Engineer: Our target is a GFA family protein from the Rhizobium/Agrobacterium group, and its site consists mostly of strands and loops, with a short helical stretch. The binder is a 71-residue minibinder.

Target sequence: MENEQSSFTAPKITRGSCLCAAVHWEFRGEIPDATICNCTACRRYGVLWAYDYDGYAITVDDPNGHLVPYQRGSKVLSFTFCKVCGNVVSWRSNTTGPDGKVRIAVNLRLAEPEAVASIKVLRFDGLDSYEDLPVDGRTVGHIWF

Starting binder sequence: MSEREKRLRELALILRREAGYEIEHPHGSNSPAVRKAIDLMKEKYGEYYTDEEIEEALELLKKIFIELDKQ

A model of the two together, with the target as the first chain:
């Protein structure tokens, strides 16, 4: 009936795209942290992950079907790549969790640097403790140039 | 392998099957998502496994994921 969208503050949306612009993602709302993982896959990809659930804060738009998966080990998740430009786009669970949601993370490197520079970095130790390391106050802008 | 070890390995396989994506989540075992998944598992399997056994199986599963990363 009434349309009052002009009276509401729009939610923050952070956007990223692969190099060839065929694949895009959006993260709605504040990104709480940018995760660095030291496991053998994540360190080679050089990615800072922003995590949420597929269809909740995060959506990925791949209208031309450019995303291809890479899976290893238990194969409960996929890293996804644009087949044209090679960018790593996401980390996505291959299964639903007990709450019916699909875990996903997006590559913050695909966003404009200024859009993500102030996000706090969280280090995850995937090699030894499988736990978050203590927060040390660095942001994305402190570790990327 | 002792009967307790066999029991814990069986439970770790159940956790991997039903909650593996959450446990592979990089936010650590105290994150809200991991704790929610573990709480649901405690509710679902509470007649078969103690809460302590489920927590121990989580620690075993983390070691398994670390080892799989090296393959």
């Amino acid at each position: 009936m009434e349309n009052e969208q002009s009276s509401f503050t729009a939610p923050k949306i952070t956007r990223g795209s692969c190099l060839c612009a065929a694949v895009h993602w959006e993260f709605r709302g504040e990104i709480p942290d940018a995760t660095i993982c030291n496991c053998t896959a994540c360190r080679r990809y050089g990615v800072l992950w922003a995590y949420d659930y597929d269809g909740y804060a995060i959506t990925v738009d791949d209208p031309n079907g450019h995303l291809v998966p890479y899976q290893r080990g238990s194969k409960v998740l996929s890293f996804t790549f644009c087949k044209v430009c090679g960018n790593v786009v996401s980390w996505r669970s291959n299964t639903t969790g007990p709450d019916g949601k699909v875990r996903i993370a997006v590559n913050l490197r695909l966003a404009e640097p200024e859009a993500v520079a102030s996000i706090k970095v969280l280090r995850f130790d995937g090699l030894d403790s499988y736990e978050d390391l203590p927060v040390d106050g660095r942001t994305v802008g402190h570790i990327w140039f | 392998m002792s009967e307790r070890e066999k029991r814990l390995r069986e439970l770790a396989l159940i956790l991997r099957r039903e909650a593996g994506y959450e446990i592979e989540h990089p936010h650590g075992s105290n994150s809200p998502a991991v704790r929610k998944a573990i709480d649901l598992m405690k509710e679902k399997y509470g007649e078969y496994y103690t809460d302590e056994e489920i927590e121990e199986a989580l620690e075993l599963l983390k070691k398994i994921f670390i080892e799989l990363d090296k393959q």

Analyst: None of these binders has been made or assayed; structures and outcomes alike are predictions. Each step is compared with the template, the best design so far, which changes only when a variant ranks above it.

Engineer: Evaluate Leu40→Arg: better binder, worse binder, or equivalent?

Analyst: Equivalent, by prediction. In the binder's second helix, either side chain rests against target Pro98, so arginine's long carbon stem probably stands in for leucine. The template keeps leucine.

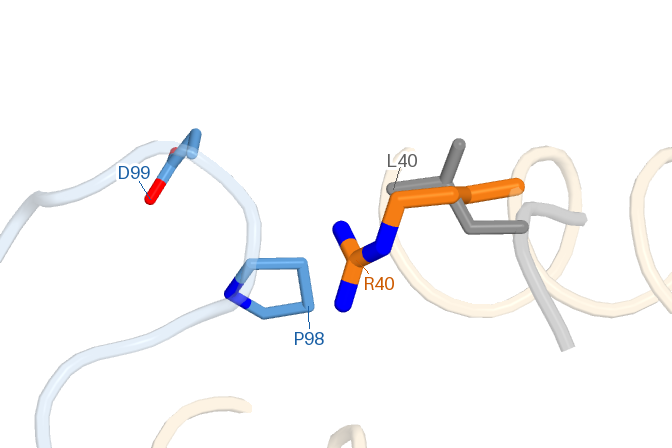
Leu40→Arg beside target Pro98 and Asp99, with the old side chain gray, the new one orange and target residues blue. Dashes in these pictures mark polar contacts in a single prediction; a bond that most other predictions lack is treated as absent in the text.

Engineer: Can Gly28→Ile + Phe65→Val out-bind the template?

Analyst: No, it is predicted to fall short. Gly28, in a binder loop, grazes target Phe124, Tyr130, Glu131 and Asp132, while Phe65, in the binder's third helix, leans on target Tyr130. The variant has no reliable placement. Crowding at the loop or lost aromatic packing could be responsible.

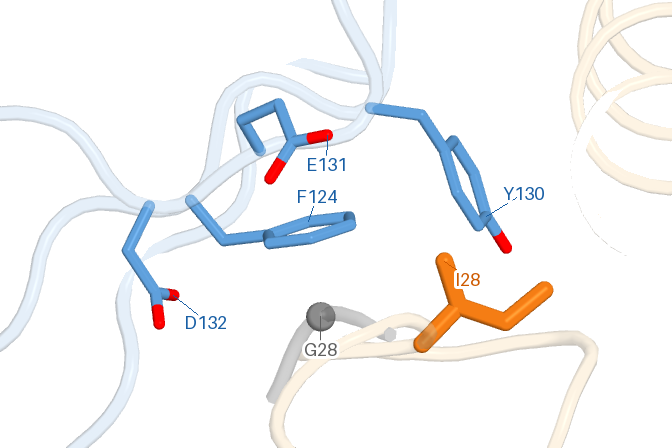
Gly28→Ile with target Phe124, Tyr130, Glu131 and Asp132.

Engineer: In the model, does Gly28→Arg tighten or loosen the complex?

Analyst: It loosens the modelled complex. No dependable bound arrangement emerges, so arginine's contacts are unknown. Its long side chain may not fit where glycine skims the target.

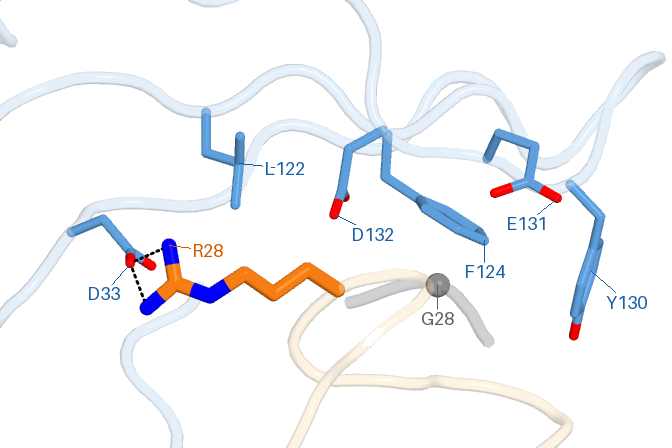
Gly28→Arg with target Asp33, Phe124, Glu131 and Asp132.

Engineer: Judge Tyr21→Arg + Ile66→Lys: does binding drop?

Analyst: Yes, predicted binding drops sharply. Tyr21, in the binder's first helix, lies against target Ser93, Thr96, Gly97 and Arg103 and hydrogen-bonds to the Gly97 backbone. Binder Ile66, in the third helix, meets target Leu127, Asp128 and Tyr130. Charges may suit these packed positions poorly, but the variant's placement is uncertain and neither mutation is isolated.

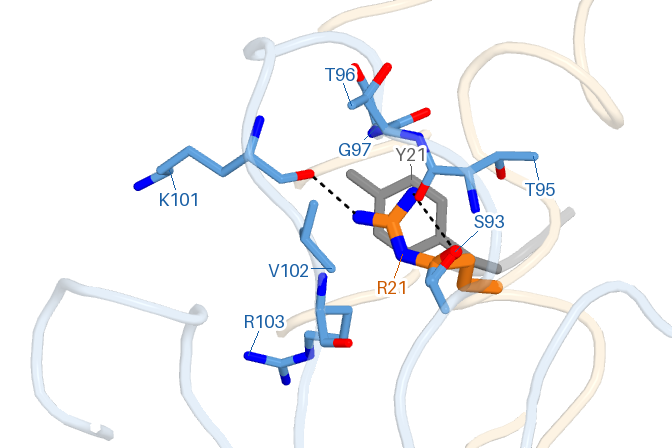
Tyr21→Arg with target Ser93, Thr96, Gly97 and Arg103.

Engineer: Can you tell me whether Gly28→Leu improves or worsens binding?

Analyst: It greatly worsens predicted binding, leaving no trustworthy picture of the complex. Since hydrophobic and charged replacements both hurt, I infer a need for glycine's small size or backbone freedom beside target Phe124 and Asp132.

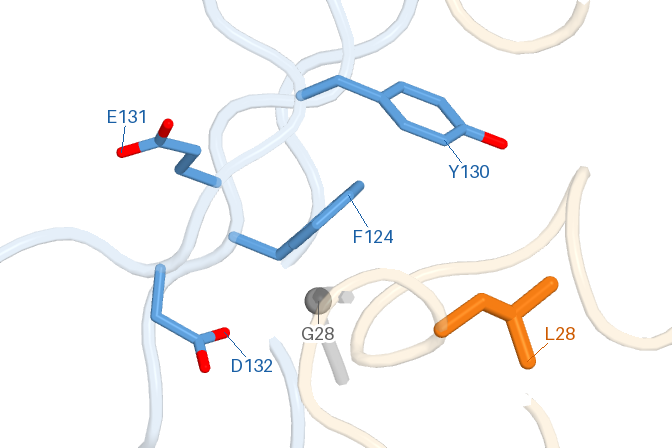
Gly28→Leu with target Phe124, Tyr130, Glu131 and Asp132.

Engineer: Is Pro26→Leu + Asp69→Gln better, worse, or equivalent?

Analyst: A worse binder in the prediction. Pro26, in the binder's loop, touches target Phe124. Binder Asp69, in the third helix, nestles against target Cys39 and Thr40, hydrogen-bonds with Thr40 and forms a salt bridge with Arg72. Glutamine removes that charge and leucine frees the loop's backbone. Either might matter, but the new contacts are unresolved.

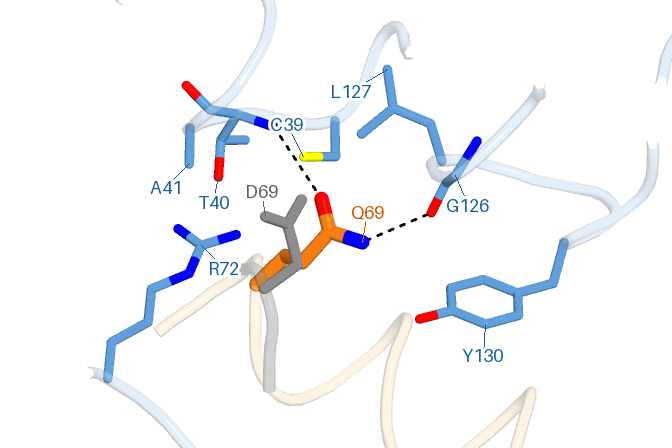
Asp69→Gln with target Cys39, Thr40 and Arg72.

Engineer: Can Asp69→Tyr out-bind the template?

Analyst: No, it is expected to fall far short, and it cannot be placed reliably. A bulky, neutral ring probably cannot reproduce aspartate's compact hydrogen bonding with target Thr40, and it offers Arg72 no salt bridge.

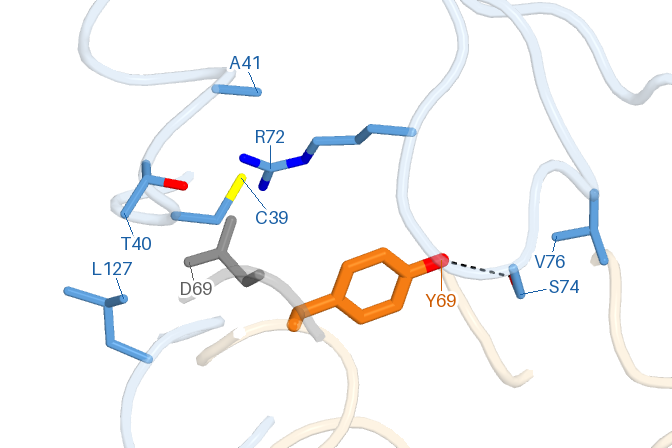
Asp69→Tyr with target Cys39, Thr40 and Arg72.

Engineer: Does Tyr21→Asn + Ser29→Arg tighten or loosen the modelled complex?

Analyst: It loosens the modelled complex. Ser29, in the binder's loop, hydrogen-bonds to target Glu131 through both backbone and side chain. Arginine might disrupt that despite its complementary charge, while asparagine removes the ring beside target Gly97. With no settled arrangement, the cause stays open.

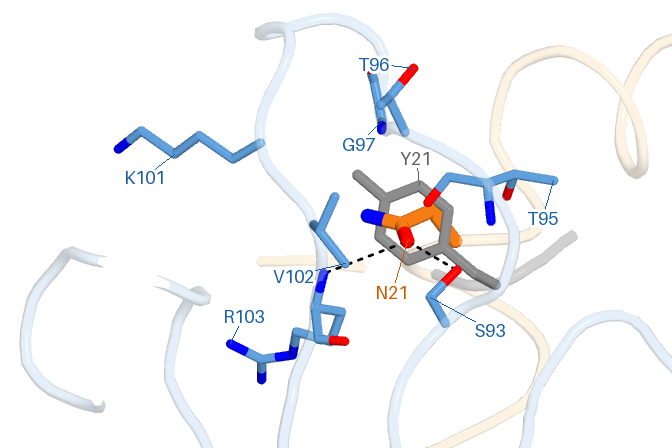
Tyr21→Asn with target Ser93, Thr96, Gly97 and Arg103.

Engineer: Judge Pro26→Thr: does binding drop?

Analyst: No, predicted binding climbs, and this becomes the template. Where proline meets target Phe124, threonine sits against target Tyr51 and Trp91. Binder Glu22 gains contact with target Tyr53, and binder His25 with target Cys39. Binder Tyr21 trades target Ser93, Thr96 and its Gly97 hydrogen bond for Pro98. Releasing proline's constraint plausibly lets the loop settle a small side chain against the aromatic rings.

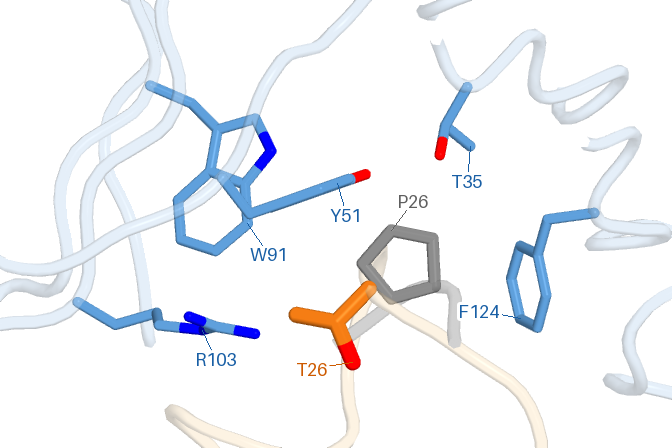
Pro26→Thr with target Tyr51, Trp91 and Phe124.

Engineer: On this template, does Gly28→Arg improve or worsen binding?

Analyst: It worsens computed binding severely. Here the backbone of binder Gly28 hydrogen-bonds to target Asp132. The arginine variant finds no convincing position, perhaps because its side chain prevents that close approach.

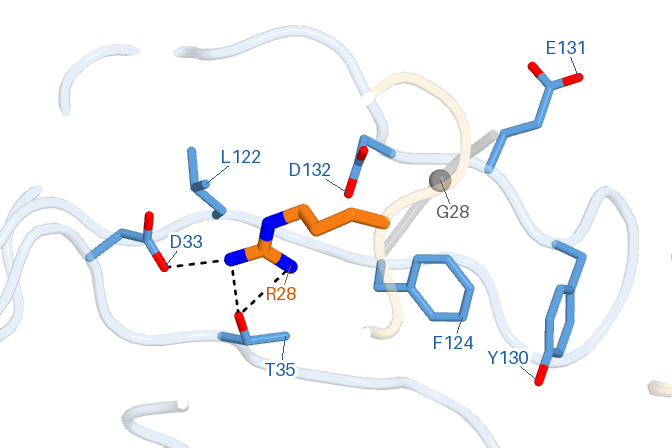
Gly28→Arg with target Asp33, Thr35, Phe124 and Asp132.

Engineer: Evaluate Lys36→His: better, worse, or equivalent?

Analyst: Equivalent in the model, so lysine stays. On this template, neither residue holds a lasting target contact from the binder's second helix. Binder Arg16 loses its packing and hydrogen bond with target Ser74, at no evident cost.

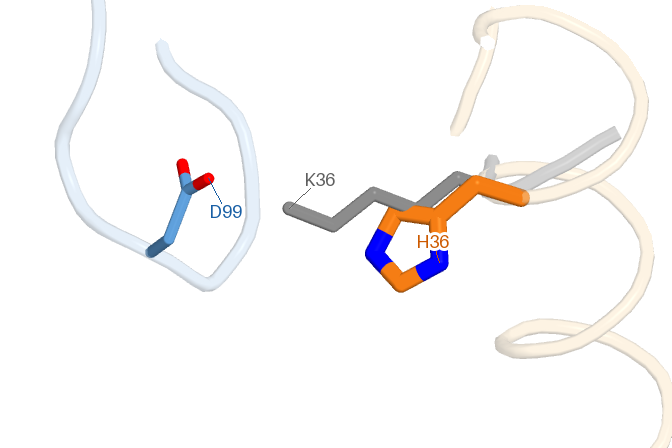
Lys36→His with target Asp99.

Engineer: Can Tyr21→Gly + Leu68→Glu out-bind the template?

Analyst: Yes, by a wide predicted margin, and both mutations carry forward. Binder Tyr21 rests on target Gly97 and Pro98, whereas glycine only brushes Trp91, Ser93 and Arg103. Leu68, in the binder's third helix, lies against target Gly73 and Ser74, whereas glutamate just reaches Arg72. Among other shifts, the backbone of binder Arg17 gains a hydrogen bond to target Thr95.

Removing the ring may let the first helix sit closer, and glutamate may suit the positive charge of target Arg72. The contacts don't explain so large a gain, though, and neither mutation can take the credit alone.

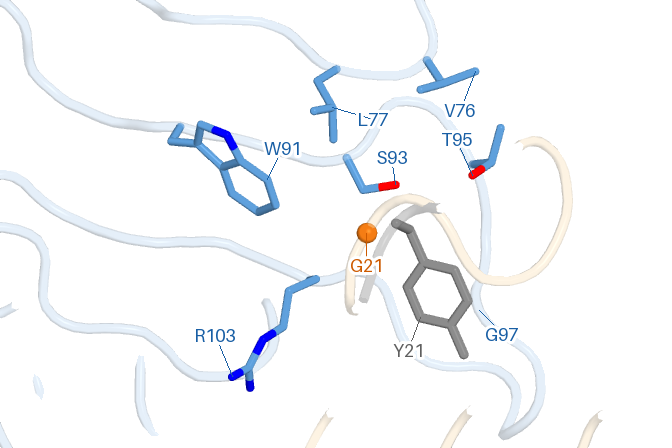
Tyr21→Gly with target Trp91, Ser93, Gly97 and Arg103.

Engineer: In the model, does Glu18→Tyr + Gly28→Ala tighten or loosen the complex?

Analyst: It loosens the computed complex. Glu18, in the binder's first helix, hardly reaches target Thr96, Gly97 and Pro98; tyrosine settles on Pro98. Alanine touches target Glu131 but lacks glycine's hydrogen bond to Asp132. Binder Arg17 and His27 lose their hydrogen bonds to target Thr95 and Arg103, respectively, and binder Thr26 leaves target Trp91. Even a methyl group may displace the loop, although tyrosine could contribute.

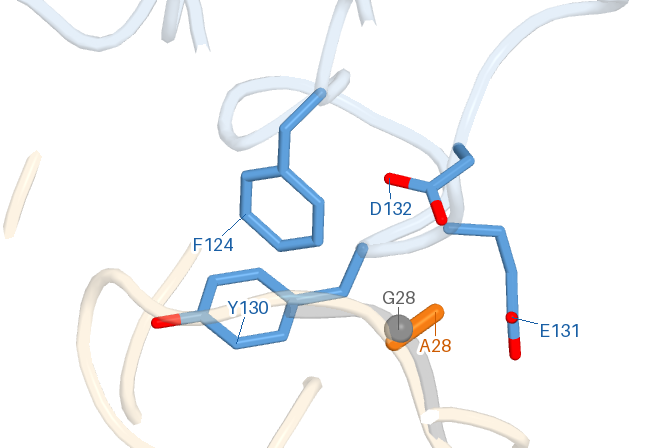
Gly28→Ala with target Phe124, Tyr130, Glu131 and Asp132.

Engineer: Judge Arg16→Met + Ala33→Val: does binding drop?

Analyst: No, it climbs in the prediction, and both join the template. In the binder's first helix, methionine gives up arginine's hydrogen bond to target Ser74 but lies against both Ser74 and Val76. In the second helix, valine presses on target Arg103, which alanine scarcely reaches. Binder Lys36 gains a salt bridge with target Asp99, while binder Phe65 and Glu68 pick up target Val76 and Gly73, respectively. Fuller nonpolar packing is a plausible reason, with each mutation's share unknown.

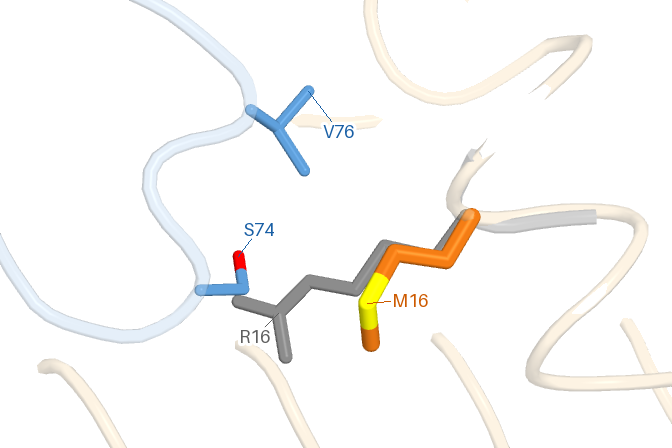
Arg16→Met with target Ser74 and Val76.

Engineer: Can you tell me whether Glu22→Thr improves or worsens binding?

Analyst: Neither; the prediction looks neutral, so glutamate stays. Glu22, in the binder's first helix, touches and hydrogen-bonds to target Tyr53 but sits near the like-charged Asp99. Threonine makes only glancing contacts. Binder Thr26 swaps target Trp91 for a hydrogen bond to Arg103, and binder Met16 and Arg17 lose contacts. Relief from repulsion may offset the losses.

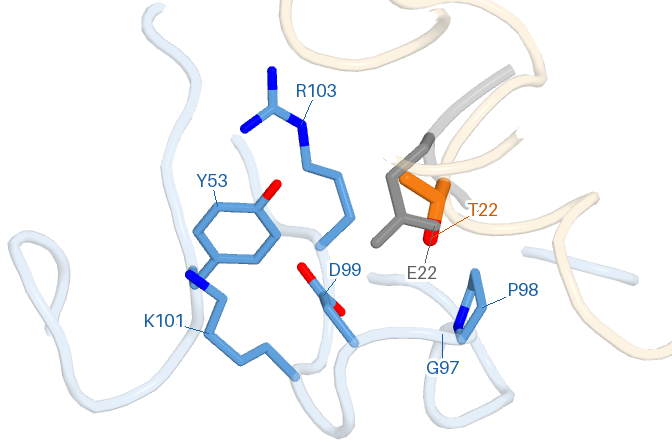
Glu22→Thr with target Tyr53, Asp99 and Arg103.

Engineer: Is Met16→Asn + Thr26→Trp better, worse, or equivalent?

Analyst: A far worse binder, by prediction. Tryptophan keeps threonine's target partners, Tyr51 and Trp91, and adds Thr35, Cys37, Cys42, Trp49, Phe79 and Phe124. But asparagine only skims target Ser74 and Val76, and binder Ala19, Val33 and Phe65 come off target Pro98, Arg103 and Val76, respectively. The large ring may prop the helices away, or losing methionine may be costly. More contacts at one position need not make a better interface.

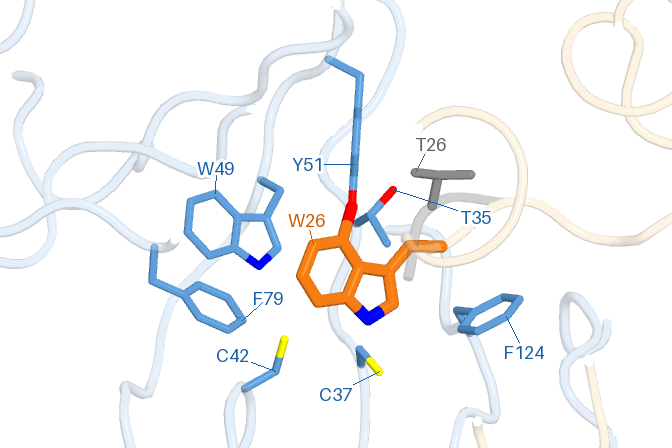
Thr26→Trp with target Cys37, Trp49, Tyr51, Phe79 and Phe124.

Engineer: Can Asp69→Asn out-bind the template?

Analyst: No, it ties in the model, so aspartate stays. Asparagine loses the salt bridge to target Arg72, yet still touches Cys39, bonds to Thr40 through its own backbone, and adds a hydrogen bond to the Gly126 backbone. Binder Ile23 and Gln71 gain backbone hydrogen bonds to target Tyr130 and Thr40, respectively. These may compensate, suggesting that compact polarity matters more here than charge.

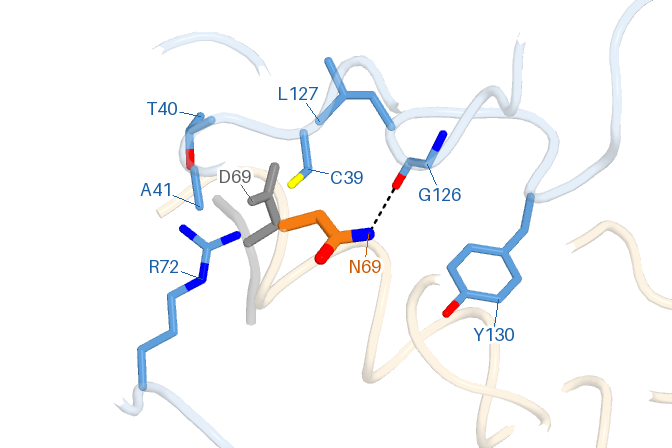
Asp69→Asn with target Cys39, Thr40, Arg72 and Gly126.

Engineer: Which design ranks highest overall?

Analyst: The one carrying Arg16→Met + Tyr21→Gly + Pro26→Thr + Ala33→Val + Leu68→Glu. It is predicted to bind far better than the start, and its interface is modelled with confidence.

Its sequence: MSEREKRLRELALILMREAGGEIEHTHGSNSPVVRKAIDLMKEKYGEYYTDEEIEEALELLKKIFIEEDKQ

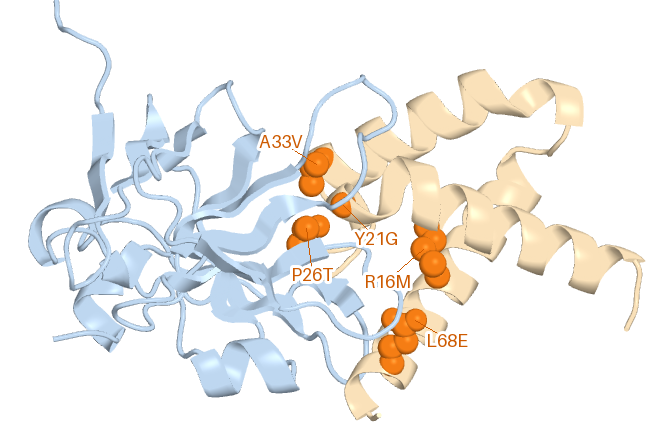
The whole final complex, with the target pale blue, the binder pale orange and side chains that differ from the start as orange spheres.

Engineer: What does this target want from a binder?

Analyst: The predictions favor a close-fitting binder loop. Its Thr26, the only individually isolated improvement, meets target Tyr51 and Trp91, flanked by binder His25 and His27. Binder Gly28 and Ser29 hydrogen-bond to target Asp132 and Glu131, respectively.

In the binder's third helix, they favor a short polar residue at 69, aspartate or asparagine, against target Thr40. The best design also keeps hydrophobic binder Phe65 and Ile66 on target Tyr130, and binder Lys62 paired with target Glu131. Binder Gly21 with Glu68, and Met16 with Val33, are favored as pairs; the latter supplies nonpolar packing against target Val76 and Arg103. Binder positions 22, 36 and 40 tolerate the replacements tried.

The predictions argue most clearly against bulk at binder position 28 and tyrosine at 69. Alanine at 28, large residues at 26, arginine at 29, valine at 65 and lysine at 66 also warrant caution, though that evidence comes only from paired mutations.